# Comparing minibinder variants against a bacterial peroxiredoxin

The target is a bacterial thioredoxin-dependent peroxiredoxin.

Target sequence: MLKPGTPAPDFTATLDDGSTFRLADCRGQKNVVLYFYPKDFTPGCTAEACSFRDNYSAIAAHDAIIIGVSGDSADRHASFREKHALPFPLIPDPDGKLRELYDAKGWIPWMPPRVTYVIDKEGVIRAALRHDFRVTAHVPEVLEALEKFAPRTGSSAPTAFG

Starting binder sequence: SPEREVDELLIELRELLYKHRHNPEAQRLLEKYFERFEENALNLRRQVEILREAIDDVRRRFE

Backbone model:
């Protein structure tokens, strides 16, 4: 796995809706939660995605976006997002190149690692998490990492001097 | 606790995966158990049973 404190490798990817995502466009703009999971529609991957969905607003309050990555096709990703009402995009990675770039390829071809990176607005990895089996552990650890460097954006505006 | 038991069994399973990494029959068997484990992602007691069965089966057949 890539280590916290190192630069996140830059990449450009097509999202499941056909649009282009460029990690470099997030510089100075957004923190990025980039998570790698084995496969759409399996019970474990569904539980992980729904955990991110159910905590989407809490993560977004840290000025962060969520992006999921698996080897499934764009069409399968779109169906997975629709079925579970996922409010975040998914990247098709059928050849595993994005997994390899992020050192998220394991030695077991039939069990790809379940890995989450938290990337700050300077493009630096602030957390690198791996939980292959305790799939709902990713979201609390993401929130913990964001709290350390990315204060909630709405905390000063609503109650500053009311 | 079932959560601690899953964690302990997963450590043991990872050791078996590595030990038998060059044995295609052991790898196929473990892959089938992993599919069952994933199918039970929200049923911790069932996951414990599957992991115990996997470990016992691999050791019986290949050790």
């Amino acid at each position: 796995m890539l280590k916290p404190g190192t630069p996140a490798p830059d990449f450009t990817a097509t999202l499941d809706d056909g649009s282009t995502f460029r990690l470099a466009d997030c510089r100075g703009q957004k923190n990025v939660v980039l998570y790698f999971y084995p496969k759409d529609f399996t019970p474990g991957c569904t539980a992980e995605a729904c955990s991110f969905r159910d905590n989407y607003s809490a993560i977004a309050a840290h000025d962060a976006i969520i992006i999921g990555v698996s080897g499934d096709s764009a069409d399968r990703h779109a169906s997975f997002r629709e079925k579970h009402a996922l409010p975040f995009p998914l990247i098709p990675d059928p050849d595993g190149k994005l997994r390899e770039l992020y050192d998220a390829k394991g030695w077991i071809p039939w069990m790809p690692p379940r890995v989450t990176y938290v990337i700050d607005k300077e493009g630096v990895i602030r957390a690198a998490l791996r939980h292959d089996f305790r799939v709902t552990a990713h979201v609390p650890e993401v929130l913990e990492a964001l709290e350390k460097f990315a204060p909630r954006t709405g905390s000063s505006a609503p109650t500053a001097f009311g | 606790s079932p959560e601690r038991e899953v964690d302990e069994l997963l450590i043991e399973l990872r050791e078996l995966l590595y030990k038998h990494r060059h044995n295609p029959e052991a790898q196929r068997l473990l892959e089938k158990y992993f599919e069952r484990f994933e199918e039970n992602a929200l049923n911790l007691r069932r996951q414990v049973e599957i992991l115990r069965e996997a470990i016992d089966d691999v050791r019986r057949r290949f050790e």

None of these binders has been made or tested, so every structure and every effect on binding is a prediction.

## Design 1

What does Q27M do to complex formation with the target? It is predicted to leave it about the same. Binder position 27 lies in helix 2, but the binder cannot be placed reliably with either glutamine or methionine there, so there are no contacts to compare. The starting sequence remains the parent, on which the next design is built.

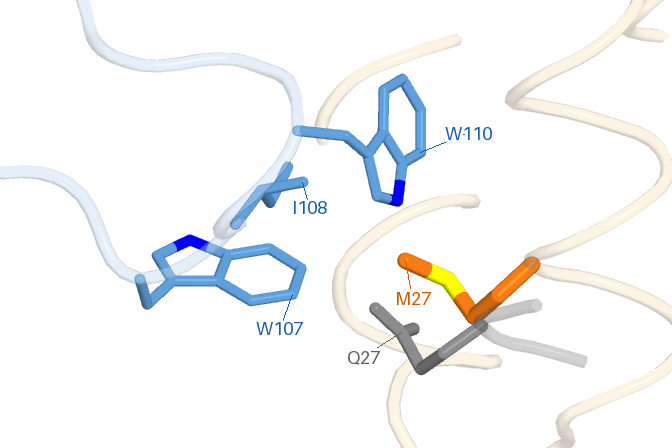
Q27M with target W107, I108 and W110, showing the old side chain in gray, the new one in orange and target residues in blue. Throughout, dashed lines are the polar contacts of just the one model drawn; some don't hold up in repeat predictions, and the text doesn't count them.

## Design 2

Is binding worse or better with E31F? Neither, by prediction. An aromatic ring replaces an acid on helix 2, and the binder still has no well-defined position on the target. The parent stays.

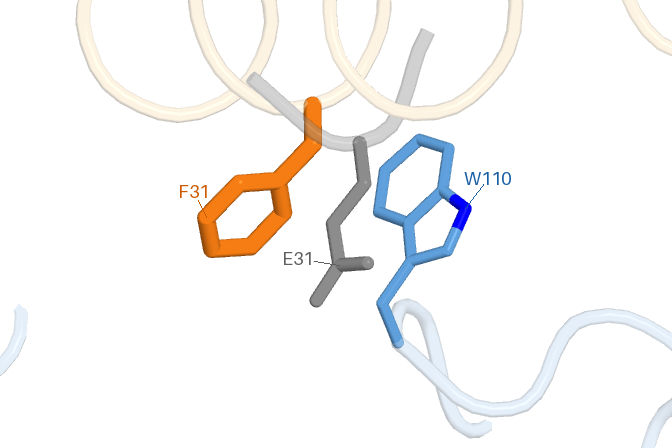
E31F with target W110.

## Design 3

Is the L30F variant a weaker or stronger partner? Apparently neither, as modelled. Enlarging this hydrophobic side chain on helix 2 leaves the binding arrangement uncertain, and the swap is set aside.

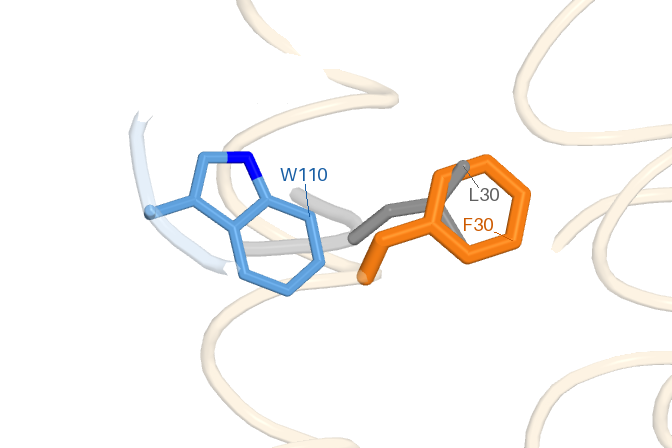
L30F with target W110.

## Design 4

Would you keep E39Y or drop it? Either way, predicted binding hardly shifts. With tyrosine replacing glutamate near the end of helix 2, there is still no dependable picture of the complex. The parent is unchanged.

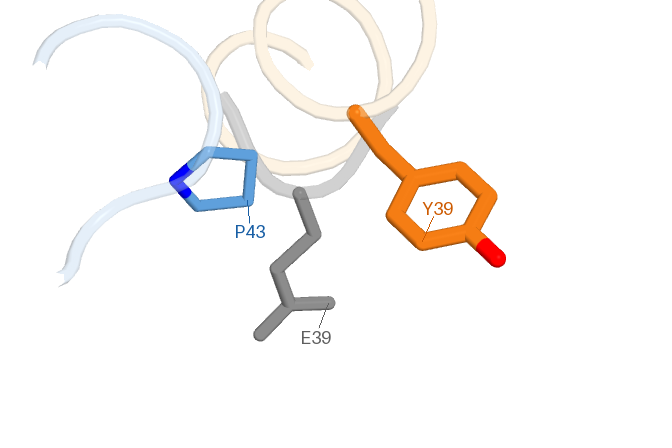
E39Y with target P43.

## Design 5

How does F37A affect complex formation? It is predicted to favor it greatly. The binder now takes a definite position, with its A37, on helix 2, resting against target F133. The likely explanation is that phenylalanine fills space the target's ring needs, whereas alanine leaves room while still offering a nonpolar surface. This design becomes the parent.

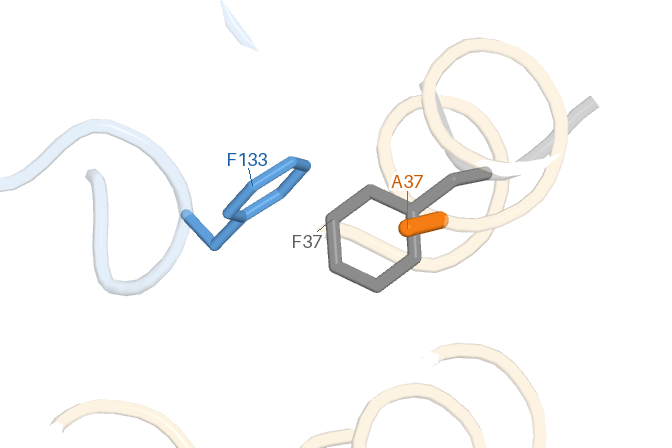
F37A with target F133.

## Design 6

Does E31R make binding worse or better? Neither; predicted binding is about unchanged. Glutamate and arginine both lie against target W110, although binder L30 loses its contact with that ring. Since reversing the charge matters so little, position 31 probably contributes through the hydrocarbon stem that both side chains share. The parent keeps E31.

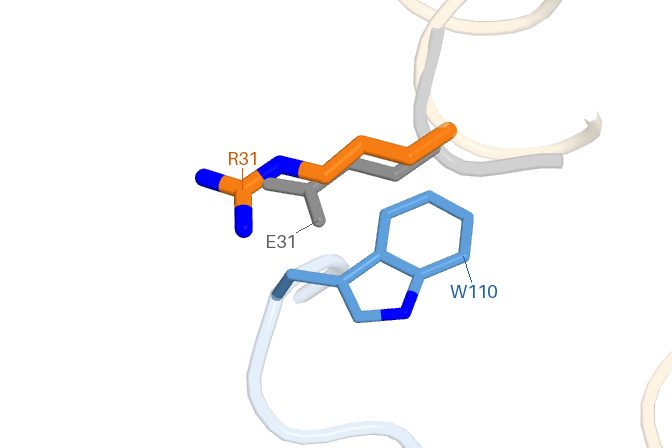
E31R with target W110.

## Design 7

Does A41N give a weaker or stronger partner? A far weaker one, the prediction suggests. In the binder loop after helix 2, alanine only grazes target P43, G44, F133 and V135. Asparagine presses against V135, while binder R21 loses target W107 and binder L42 loses target A47. A larger, polar group may fit poorly here and nudge the whole binder aside. Alanine stays.

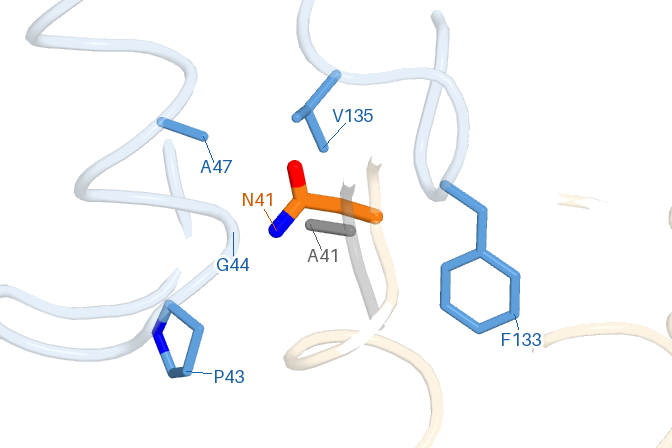
A41N with target P43, G44, A47, F133 and V135.

## Design 8

Should E31V be kept or dropped? Drop it; predicted binding suffers badly. The parent's glutamate leans on target W110, but with valine the binder can no longer be placed with confidence. Lost negative charge is an unlikely cause, since arginine is tolerated. More plausibly, short, branched valine reaches the ring poorly or unsettles helix 2.

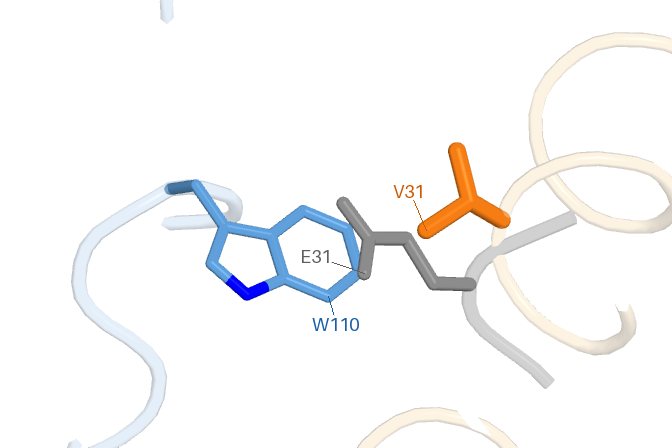
E31V with target W110.

## Design 9

What happens to complex formation with Q27K and E38Y together? It is predicted to be strongly disfavored. On the parent's helix 2, Q27 hydrogen-bonds to target W110. Binder E38 hydrogen-bonds to target T42 and the backbone of G44 and C45, and forms a salt bridge with target R114.

The variant has no reliable bound arrangement. Putting a bulky, neutral ring in a site suited to an acid is a plausible cause, though Q27K may share the blame. Neither swap is kept.

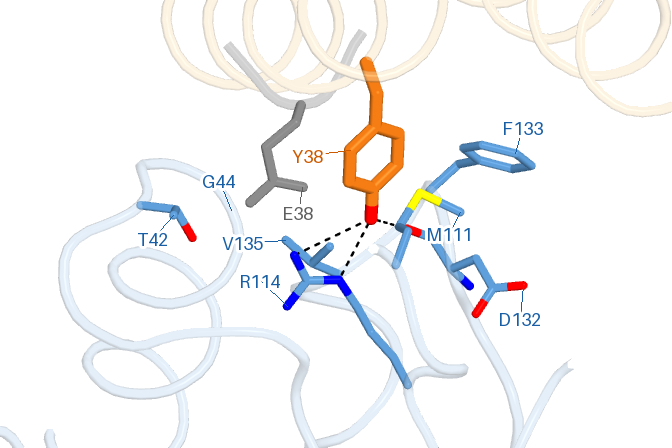
E38Y with target residues including T42, G44, R114 and F133.

## Design 10

Is binding worse or better with E31K plus E38I? Much worse, as computed. Lysine preserves binder position 31's contact with target W110. Isoleucine touches target F133 but gives up the glutamate's hydrogen bonds and salt bridge, and binder L42 comes away from target A47. This again suggests that position 38 needs an acid, although the swaps are not separated. The parent stands.

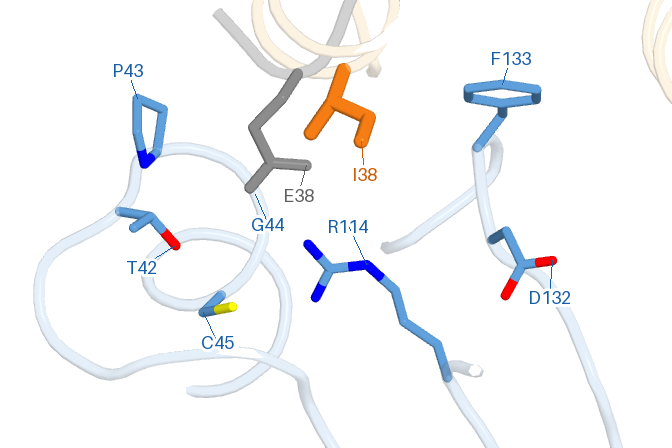
E38I with target residues including T42, G44, C45, R114 and F133.

## Design 11

Is the variant with L10E and E38D a weaker or stronger partner? Far stronger, it appears from the prediction. On helix 1, binder L10 touches only target F133, while glutamate lies along H131, D132 and F133 and hydrogen-bonds to the backbone of the latter two, despite D132's like charge.

The shorter acid at binder position 38 keeps the salt bridge to target R114 and the bond to the G44 backbone. It loses the bonds to target T42 and C45 and now rests on P43. Either swap, or both, could account for the gain, and both enter the new parent.

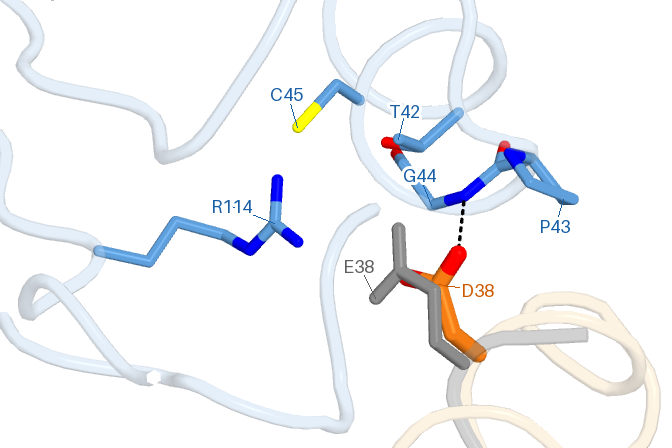
E38D with target T42, P43, G44, C45 and R114.

## Design 12

Would you keep or drop the pair D7E and L42K? Drop it; binding is expected to suffer. On binder helix 1, E7 retains the aspartate's salt bridge with target R134 and adds a hydrogen bond to target H131. In the binder loop, K42 touches target A47 as leucine does. Binder L17 gains target M111, while binder L44 loses target R134. These mixed changes do not clearly explain the decline.

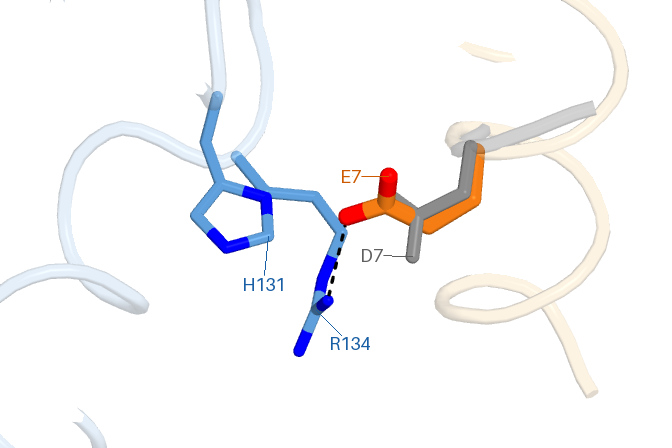
D7E with target H131 and R134.

## Design 13

What effect does F34Y have on complex formation? It is predicted to favor it. Either ring on binder helix 2 nestles against target W110, M111 and F133, and binder Q27 loses its hydrogen bond to W110 after the swap. The hydroxyl may suit a partly polar edge of this patch, but no new contact accounts for the gain. F34Y joins the parent.

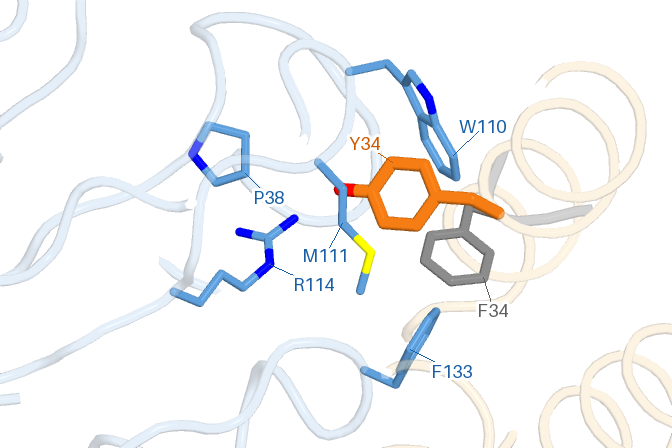
F34Y with target P38, W110, M111, R114 and F133.

## Design 14

Do E10W and Y18V make binding worse or better? Far worse, by prediction. Both sit on binder helix 1. Tryptophan contacts target M111, D132 and F133 and hydrogen-bonds to D132, but lacks the glutamate's backbone bonds. Valine, like the tyrosine it replaces, touches target W107.

Binder Q27 regains its bond to target W110, yet binder L13 loses target F133, and binder R14 loses both target R130 and its salt bridge with D132. Tryptophan may crowd its neighbors, or valine may cover too little of W107. Neither swap goes forward.

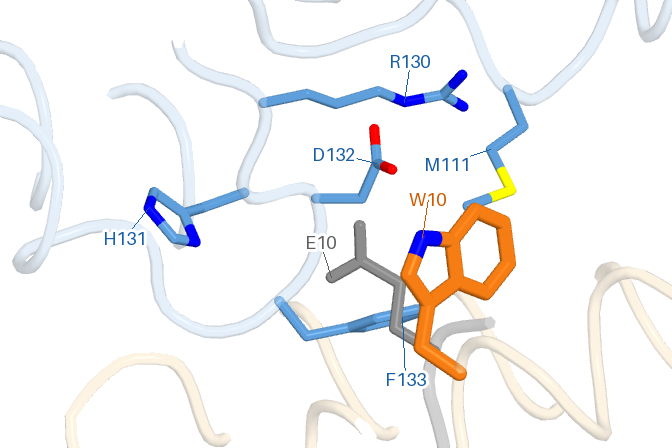
E10W with target M111, R130, H131, D132 and F133.

## Design 15

Do E10I and E39D yield a weaker or stronger partner? A much weaker one, as modelled. Isoleucine at binder position 10 keeps only the contact with target F133, while either acid at binder position 39 merely brushes target P43. Binder Q27 again bonds to target W110. The lost backbone bonds could matter, as could aspartate's poor fit to helices, but this pair cannot tell us which. The parent is retained.

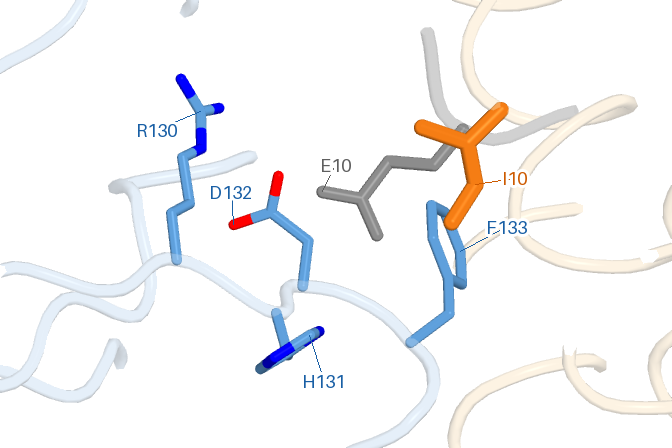
E10I with target R130, H131, D132 and F133.

## Design 16

Is E10V one to keep or drop? Either would do; predicted binding barely moves. Valine touches only target F133, giving up the backbone bonds, and binder Q27 recovers its bond to target W110. The glutamate's bonds therefore seem dispensable or replaceable, so their loss alone is unlikely to explain design 15. The parent keeps E10.

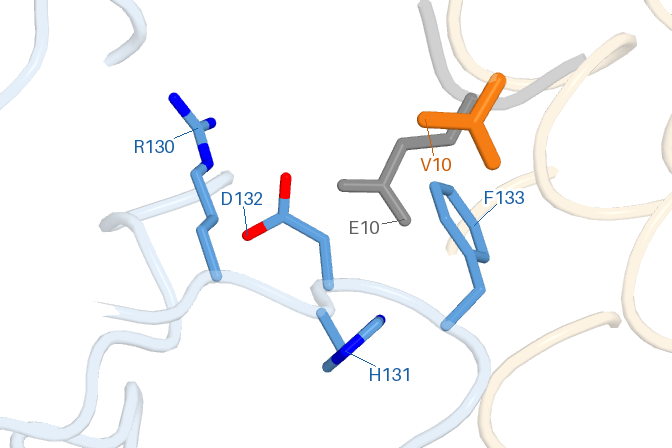
E10V with target R130, H131, D132 and F133.

## Design 17

How does complex formation respond to E10K? It is predicted to be disfavored. Lysine still touches target F133 and trades the backbone bonds for a salt bridge with target D132, but sits near the positive target R130. Binder R14 loses its own bridge to D132 and its contact with R130. The new charge seems to displace an existing pairing while adding repulsion, and the swap is discarded.

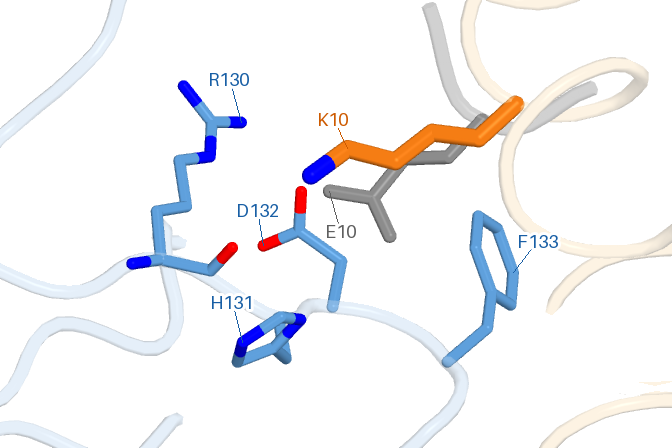
E10K with target R130, H131, D132 and F133.

## What this target wants from a binder

The best overall is design 13, which carries L10E, F34Y, F37A and E38D and is predicted to bind far better than the start.

Its sequence: SPEREVDELEIELRELLYKHRHNPEAQRLLEKYYERADENALNLRRQVEILREAIDDVRRRFE

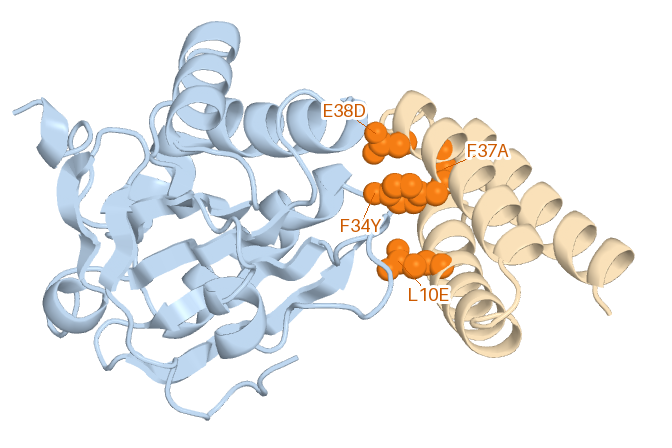
The final complex, with the target pale blue, the binder pale orange and side chains that differ from the start as orange spheres.

The predictions favor a binder that makes room for target F133 and surrounds it, here with binder E10, L13, Y34, A37, Q47 and L51. Alanine in place of phenylalanine at position 37 is the clearest single gain. Binder position 41 also does much better with alanine than with asparagine.

Target W107, I108, W110 and M111 offer a hydrophobic surface, covered by binder L17, Y18, R21, L30, E31 and Y34. Tyrosine is favored over phenylalanine at 34, and position 31 accepts a long side chain of either charge, but not valine.

Charge pairs complete the modelled interface: binder D7 with target R134, binder R14 with target D132, and binder D38 with target R114. The predictions favor an acid at 38 and argue against tyrosine or isoleucine there, though only through paired swaps. At binder position 10 they favor glutamate or valine, and warn against side chains that pull binder R14 away from target D132.